# Mutating a nanobody at its interface with a peptidylprolyl isomerase

The starting design was a 119-residue nanobody that sat on its target, a peptidylprolyl isomerase, through its CDR2 and CDR3 loops. All structures and binding outcomes described here came from computational prediction, not measurement.

Target sequence: MTRLPRSTRLLWLIPLLALAGCSGGEAVTKQSIAKARKVWARAQIDDYDLDWTSSGTNNAYYRVTVRNGRVRSLEQVLPEGRTVELHPGKPEYFGVDGLFLTMAEELAQLGTDRPFGQAKGSKAVLLFTPDPKYGYPQSYRRDIVGATLPVAIDVVRFVPNPPRTKPSL

Starting nanobody: QVQLVESGGGLVQAGGSLRLSCGASGTNISDYDMGWYRQASGKQRELVASITITGKTNYADSVKGRFTISRDNAKNTVYLQMNSLKPEDTAVYYCKAELLRPIRIYEYWGQGTQVTVSS

The two are predicted to dock like this:
């Protein structure tokens, strides 16, 4: 299958096999985010452990504990394996609901004069893969035609309803 | 458009005290985690102290018990109280404002203020 002219490298619909065989996923839209959010909300998971990575302009490994619907702890795992506890002002951005907000904010960038800090008219492809059982963003990708640094989020560990030390309180 | 301006640096004798100030403009620091960093000549910039939106603090081991970070959101200003100063505290001190997000980190830095501790 031959590629279309280089000025039209948007691939979100045009080769279905390329979506399945490459950095696949569905297009990030208000509708696709809302659909995945509904699956997540119906699962009613208030307690979970979440490990995820960001790559691109910010390379990080985050270890997140959520209890009673709130981020209880946030750590960054450094390349040498040491952990650092983080205390951001808005820790909610690091749980599943925060990953949905991040994708919504990324989508909103497409309508700006300098999307992602790029020149007006730059073409960006935003894809994500919802977890089929729980709906959380299992992966997210932003690729910009002509840019050399793609951005990614990858959930590497999700444990719903982890065992607790219930008798202690 | 966001600007941070440090002040309060200078020359001080060992055992003395200084108070650094970081005034912000073009933003409201109530939305930011704030920090003080320092860079001694020929060395990498290192964290000295940080304070979150909610006032939670963190300190480098080398300054614990001697330095105190604080914020005054009404004055749009962050402070570093430095007591019991040592010659090894000599550095350029930088203020940082950070909005921590999953894949976008907005970082703003001041120009720095020199602190020199003589023995």
């Amino acid at each position: 299958m031959t590629r279309l002219p280089r000025s039209t490298r948007l691939l979100w619909l045009i080769p279905l096999l390329a979506l399945a065989g490459c950095s696949g996923g569905e297009a990030v839209t208000k509708q696709s985010i809302a659909k995945a959010r509904k699956v997540w909300a119906r699962a009613q998971i208030d307690d979970y452990d979440l490990d995820w990575t960001s790559s691109g302009t910010n390379n990080a490994y985050y270890r997140v504990t959520v209890r009673n619907g709130r981020v209880r702890s946030l750590e960054q795992v450094l390349p040498e394996g040491r952990t650092v506890e983080l205390h951001p002002g808005k820790p909610e951005y690091f749980g599943v609901d925060g990953l949905f907000l991040t994708m919504a904010e990324e989508l909103a960038q497409l309508g700006t004069d300098r999307p992602f800090g790029q020149a007006k008219g730059s073409k960006a492809v935003l894809l994500f893969t919802p977890d089929p059982k729980y709906g959380y963003p299992q992966s997210y990708r932003r690729d910009i035609v002509g840019a050399t640094l793609p951005v990614a989020i990858d959930v590497v560990r999700f444990v719903p309803n982890p065992p607790r030390t219930k008798p202690s309180l | 458009q966001v600007q941070l301006v440090e002040s309060g640096g200078g020359l001080v004798q060992a055992g003395g005290s200084l108070r650094l100030s970081c005034g912000a403009s073009g933003t409201n620091i109530s939305d930011y985690d704030m920090g003080w960093y320092r860079q001694a000549s020929g060395k990498q910039r290192e964290l000295v102290a940080s304070i979150t939106i909610t006032g939670k603090t963190n300190y480098a081991d080398s300054v614990k018990g001697r330095f105190t970070i604080s914020r005054d959101n009404a004055k749009n200003t962050v402070y570093l109280q430095m007591n019991s100063l040592k010659p090894e505290d000599t550095a350029v001190y930088y203020c940082k404002a950070e909005l921590l997000r999953p894949i976008r980190i907005y970082e703003y830095w001041g120009q720095g203020t020199q602190v020199t501790v003589s023995s």

Residues are numbered sequentially along each chain, not by an antibody scheme. In CDR2, Thr52 and Lys56 lay against target His87, with Lys56 also hydrogen bonding to it, while Ile53 rested on target Gly89.

In CDR3, Leu100 packed on target Pro88 and Phe94. Arg101 leaned on and hydrogen bonded to target Tyr93, and formed a salt bridge with target Glu105. Pro102 nestled against the target's Trp52, Tyr93 and Thr102, with a backbone hydrogen bond to target Ser54. Ile103 made a backbone hydrogen bond to target Thr57 and contacted the target's Thr102, Glu106, Val151 and Ile153. Ile105 touched target Asn58.

Each round was compared with the reference, meaning the best design up to that point.

## CDR3 and the target's aromatic residues

In round 1, Pro102Val was predicted to be damaging. The proline had fitted against target Trp52, Tyr93 and Thr102, whereas the valine variant could not be placed on the target with confidence. Valine is similar in size and also nonpolar, so the missing ingredient may have been proline's ring, which restrains the backbone.

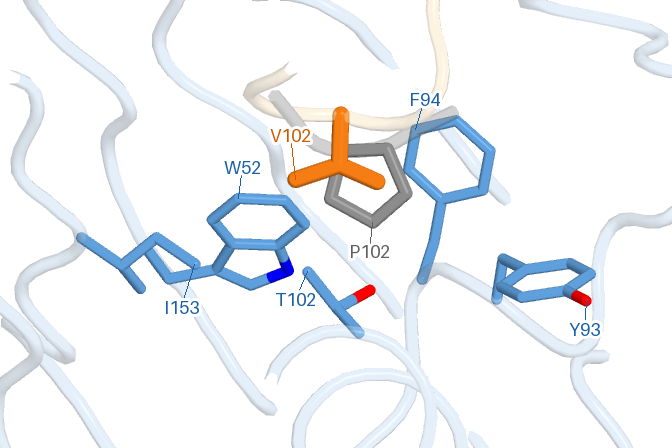
Pro102Val near target Trp52, Tyr93 and Thr102, with the old side chain in gray, the new one in orange and target residues in blue. Here and below, any dashes link polar atoms that lie close in one sampled model; some don't hold up in repeat predictions, and the text doesn't count them.

Round 2 tried Pro102Arg, also predicted to be damaging. Arginine can stack on aromatic rings, but no dependable binding arrangement emerged. A long, charged side chain was probably a poor substitute for a compact ring beside target Trp52 and Tyr93.

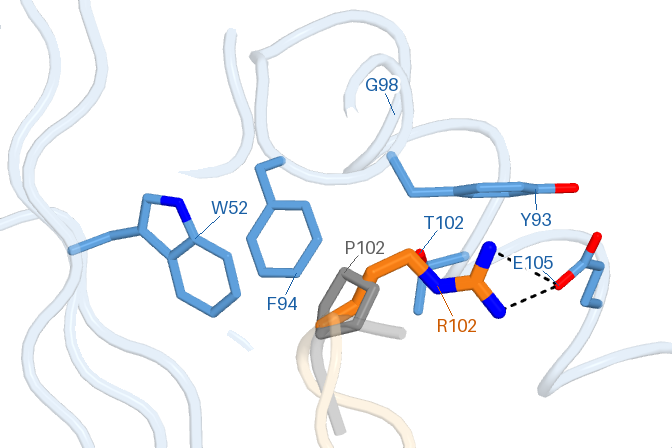
Pro102Arg with target Trp52, Tyr93, Thr102 and Glu105.

Round 3 combined Arg101Asp with Pro102Tyr, and the pair was predicted to be damaging. The model of the complex became uncertain. Aspartate put a negative charge where arginine had paired with target Glu105, and tyrosine replaced the proline with something much bulkier. Either could have been responsible.

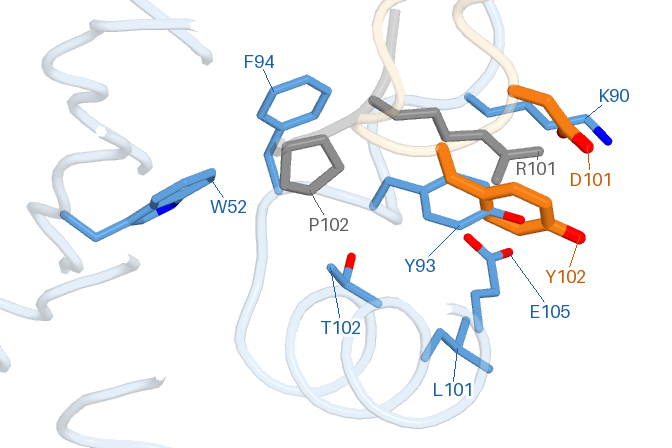
Arg101Asp and Pro102Tyr laid onto the earlier design's pose, near target Trp52, Tyr93 and Glu105.

Leu100Pro, in round 4, was predicted to be damaging. Leucine had reached target Pro88 and Phe94, but the variant had no well-defined position on the target. Proline has less reach and no backbone NH, so it may have both weakened that packing and bent the loop.

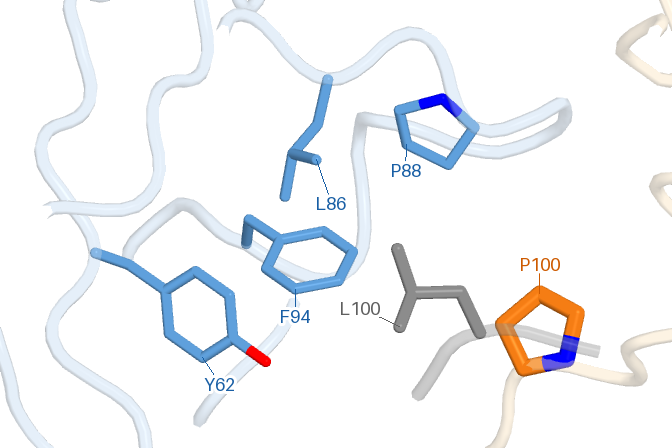
Leu100Pro laid onto the earlier design's pose, beside target Pro88 and Phe94.

The prediction for Pro102Leu in round 5 was damaging too, again without a trustworthy placement. Leucine might have seemed a natural partner for target Trp52 and Tyr93. Taken with valine and arginine, it suggested that the site depended on proline's shape and stiffness more than on hydrophobicity alone.

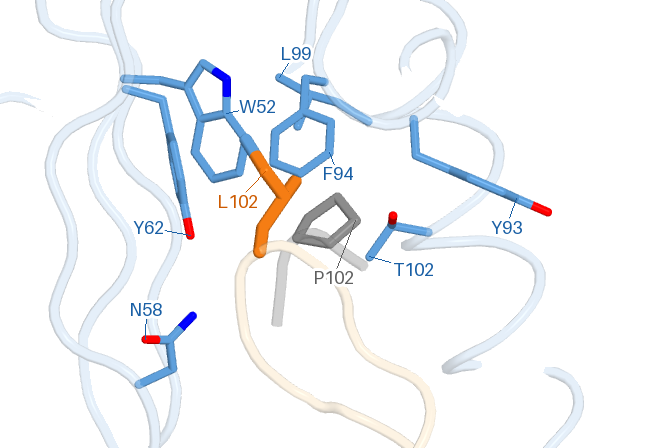
Pro102Leu among target Trp52, Tyr93, Phe94 and Thr102.

## CDR2 at the target's His87–Gly89 loop

In round 6, Ile53Val was predicted to be strongly advantageous, and the variant became the reference. Both side chains packed on target Gly89, so the contacts did not explain the size of the gain. Valine keeps isoleucine's branching but is one carbon smaller, which may have let CDR2 settle more comfortably against the target's backbone.

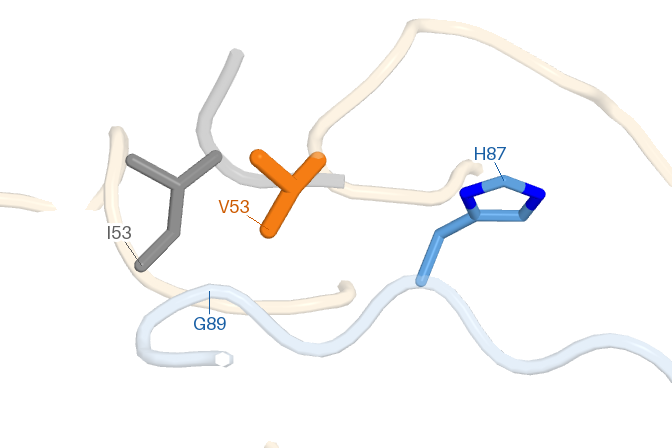
Ile53Val next to target His87 and Gly89.

## CDR3 along the target's helices and strands

Round 7 introduced Ile103Arg, which was predicted to be severely damaging. Isoleucine had lain between target Thr102 and Glu106 on a helix and target Val151 and Ile153 on a strand. With arginine, the complex could not be modelled reliably. Although Glu106 offered an opposite charge, burying arginine against the nonpolar strand residues probably cost too much.

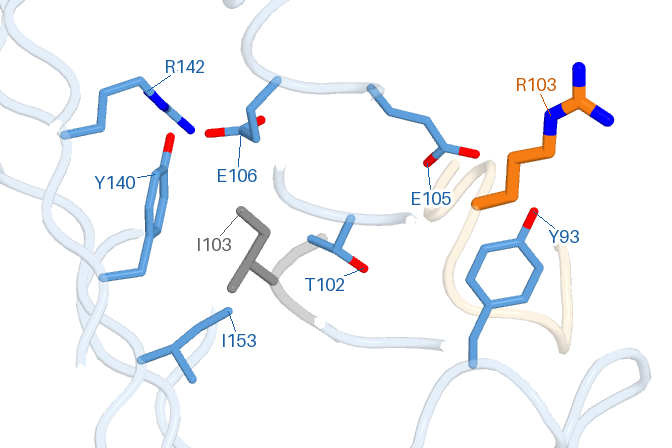
Ile103Arg laid onto the earlier design's pose, near target Thr102, Glu106, Arg142 and Ile153.

Arg101Trp was predicted to be damaging in round 8. Tryptophan kept the packing on target Tyr93 but gave up the salt bridge to target Glu105. The lost charge pair was one possible cause, and the difficulty of fitting a broad, rigid ring was another.

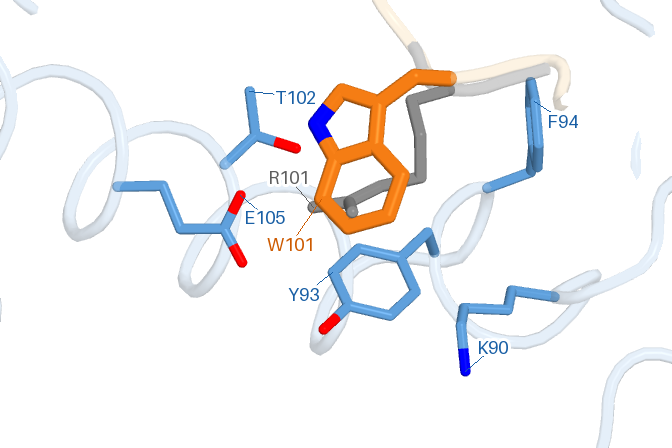
Arg101Trp beside target Lys90, Tyr93 and Glu105.

Round 9 tested Arg101Gly, which was predicted to be advantageous and was carried forward. Glycine also gave up the salt bridge, and only grazed the target's Asn58, Tyr62, Tyr93 and Phe94. Binder Arg104 even moved close to the like-charged target Arg142, so the contacts offered no clear reason for the gain. The salt bridge was evidently dispensable, which made bulk the likelier problem with tryptophan.

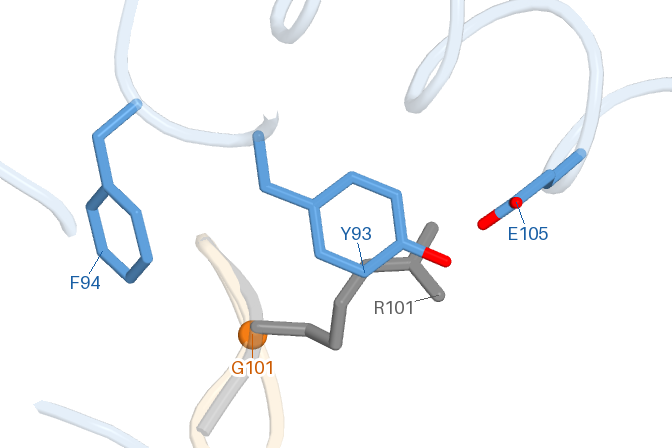
Arg101Gly with target Tyr93, Phe94 and Glu105.

In round 10, Ile103Leu was predicted to be tolerated, with no real change, so the reference kept isoleucine. Leucine held the same packing partners and added target Tyr140, but lost the backbone hydrogen bond to target Thr57. Binder Arg104 lost both a salt bridge to target Glu106 and its unfavorable approach to target Arg142. These gains and losses may have roughly cancelled.

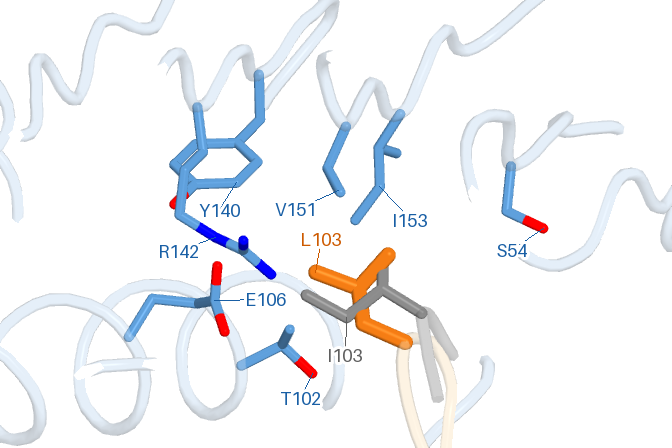
Ile103Leu among target Thr102, Glu106, Tyr140, Val151 and Ile153.

## Both loops around target His87, Lys90 and Tyr93

Round 11 paired Thr54Ile with Gly101Met. Together they were predicted to be advantageous, and both joined Val53 in the reference. Threonine had hardly reached target His87, whereas isoleucine packed against it. Methionine restored packing on target Tyr93 and also lay along target Lys90, as a slim, flexible, uncharged chain can.

Elsewhere, binder Ile105 regained contact with target Asn58, binder Asp31 lost its packing and salt bridge with target Lys90, and binder Leu99 eased away from target Gly89. The added nonpolar contact plausibly outweighed those losses, but neither mutation could be credited separately.

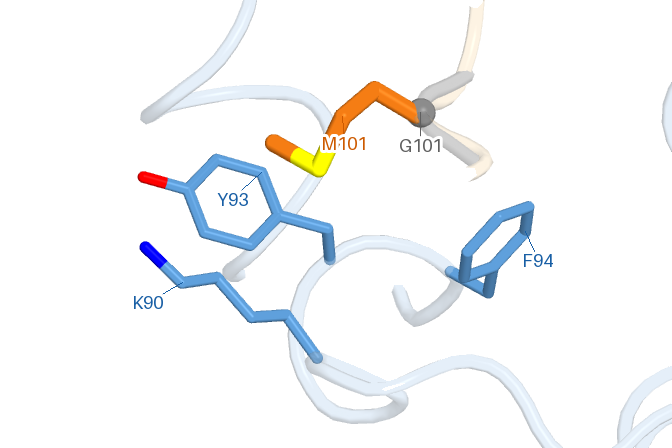
Gly101Met near target Lys90, Tyr93 and Phe94.

## The flanks of CDR3 and the adjoining contacts

Leu100Val and Ile105Ser, made together in round 12, were predicted to be highly damaging. Leucine had packed on target Phe94, but the shorter valine only brushed target Pro88. Serine made no lasting contact where isoleucine had met target Asn58. Binder Pro102 picked up packing on Phe94 and a backbone hydrogen bond to Asn58, apparently too little to make up for trimming both flanks.

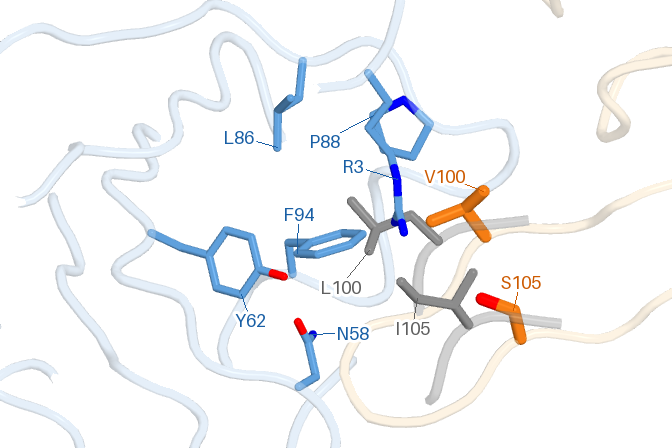
Leu100Val and Ile105Ser with target Asn58, Pro88 and Phe94.

In round 13, Leu100Tyr was predicted to be damaging. Tyrosine kept the contact with target Phe94 and added both packing and a hydrogen bond with target Tyr62, while binder Pro102 also reached Phe94. The extra contacts did not account for the decline. The larger ring may have strained the loop's fit, or its hydroxyl may have been costly to take out of water.

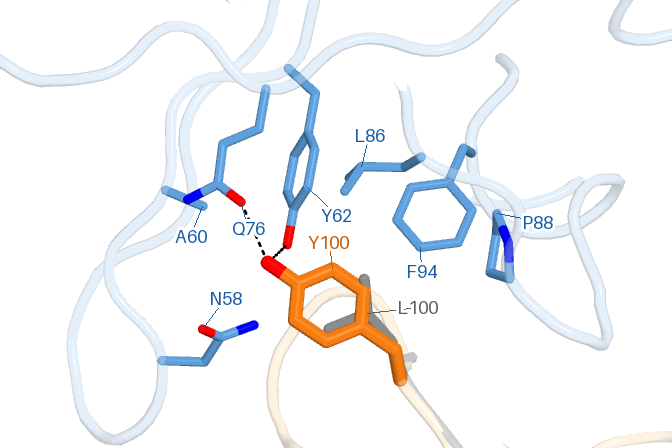
Leu100Tyr near target Tyr62, Pro88 and Phe94.

Round 14 brought Leu99Tyr with Ile105Gly, a combination predicted to be severely damaging. Leu99 had only skimmed target Gly89 and Lys90, and Ile105 had rested on target Asn58. The variant gave no credible docked structure. Tyrosine may have crowded the target loop, or glycine may have removed packing and loosened CDR3; this round could not separate the two.

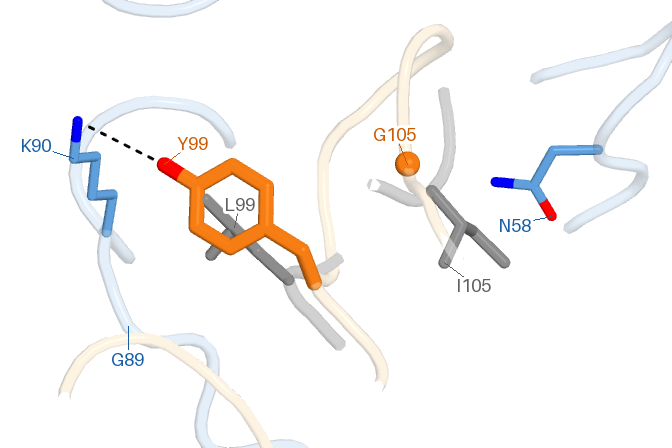
Leu99Tyr and Ile105Gly with target Asn58, Gly89 and Lys90.

Val53Phe plus Ile103Tyr, in round 15, was likewise predicted to be very damaging, leaving the nanobody's placement unresolved. Aromatic rings replaced the valine on target Gly89 and the isoleucine between the target's helix and strand. Both sites had accepted modest aliphatic side chains, so crowding at either or both was a reasonable inference.

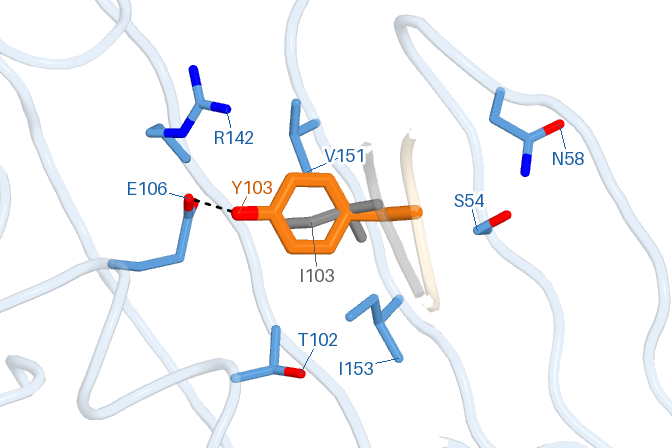
Ile103Tyr among target Thr102, Glu106, Val151 and Ile153.

For round 16, the single mutation Leu99Asp was predicted to be strongly damaging. Aspartate formed a salt bridge with target Lys90, which leucine had scarcely touched, and binder Leu100 regained packing on target Pro88. Those contacts did not explain the result. Leu99 may have supported the shape of CDR3, and an exposed salt bridge often repays little of the cost of desolvating its charges.

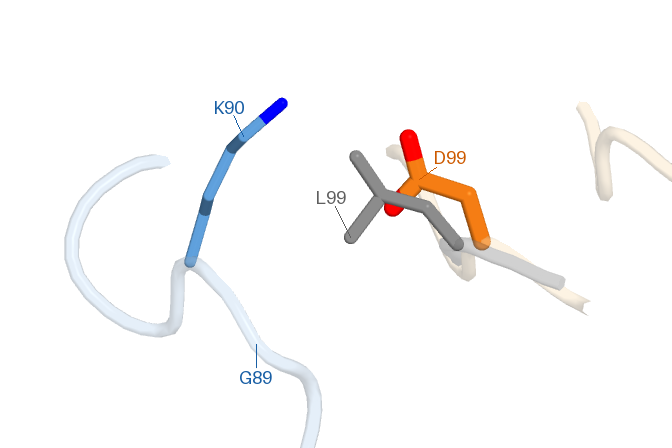
Leu99Asp beside target Gly89 and Lys90.

Round 17 revisited Ile103Leu, now alongside Ile54 and Met101, and it was again predicted to be tolerated with essentially no change. This time leucine preserved the backbone hydrogen bond to target Thr57 as well as the packing on target Thr102, Glu106, Val151 and Ile153. Binder Asp31 regained contact with target Lys90, while binder Ile105 left target Asn58. The reference kept isoleucine, though the site seemed to accept either isomer.

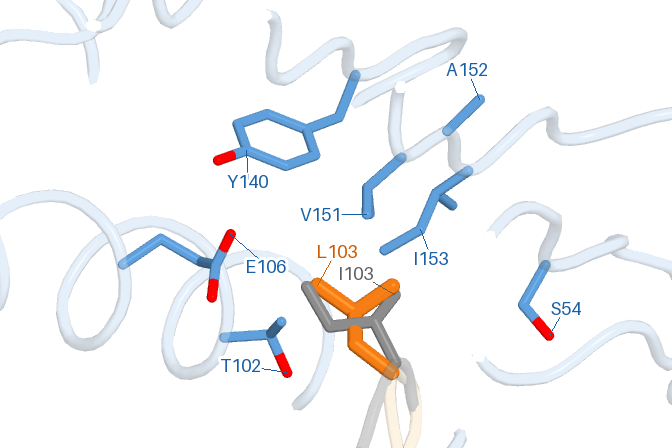
Ile103Leu with target Thr102, Glu106, Val151 and Ile153.

## The whole interface

The best design overall was the round 11 variant, carrying Ile53Val, Thr54Ile and Arg101Met relative to the start. It was predicted to be far better than the starting nanobody, and its interface was modelled with confidence.

Final nanobody: QVQLVESGGGLVQAGGSLRLSCGASGTNISDYDMGWYRQASGKQRELVASITVIGKTNYADSVKGRFTISRDNAKNTVYLQMNSLKPEDTAVYYCKAELLMPIRIYEYWGQGTQVTVSS

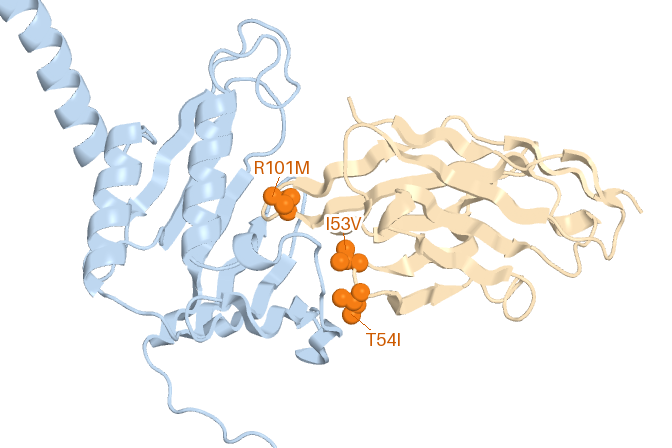
The whole final complex, with the target in pale blue, the binder in pale orange and side chains that differ from the start as orange spheres.

The predictions favored a mostly nonpolar interface with closely fitted side chains. At its center, the target's Trp52 and Tyr93 called for proline at binder position 102. The site lined by target Thr102, Glu106, Val151 and Ile153 took isoleucine or leucine at binder position 103, with a backbone hydrogen bond to target Thr57 in the best design. Leucine at binder position 100 suited target Phe94 better than any replacement tried.

In CDR2, the predictions favored a small valine at position 53 against target Gly89. Isoleucine at binder position 54, on target His87, and methionine at binder position 101, on target Lys90 and Tyr93, were favored as a pair. Binder Leu99 was worth keeping despite its light contact. So, probably, was binder Ile105 on target Asn58, although it was only ever mutated alongside another residue.

The changes to avoid were replacing binder Pro102, putting a charge at binder position 99 or 103, and adding large aromatic rings at these contact sites. Salt bridges were a poor guide on this surface: one design was predicted to improve after losing the bridge to target Glu105, and another to decline sharply despite gaining one to target Lys90.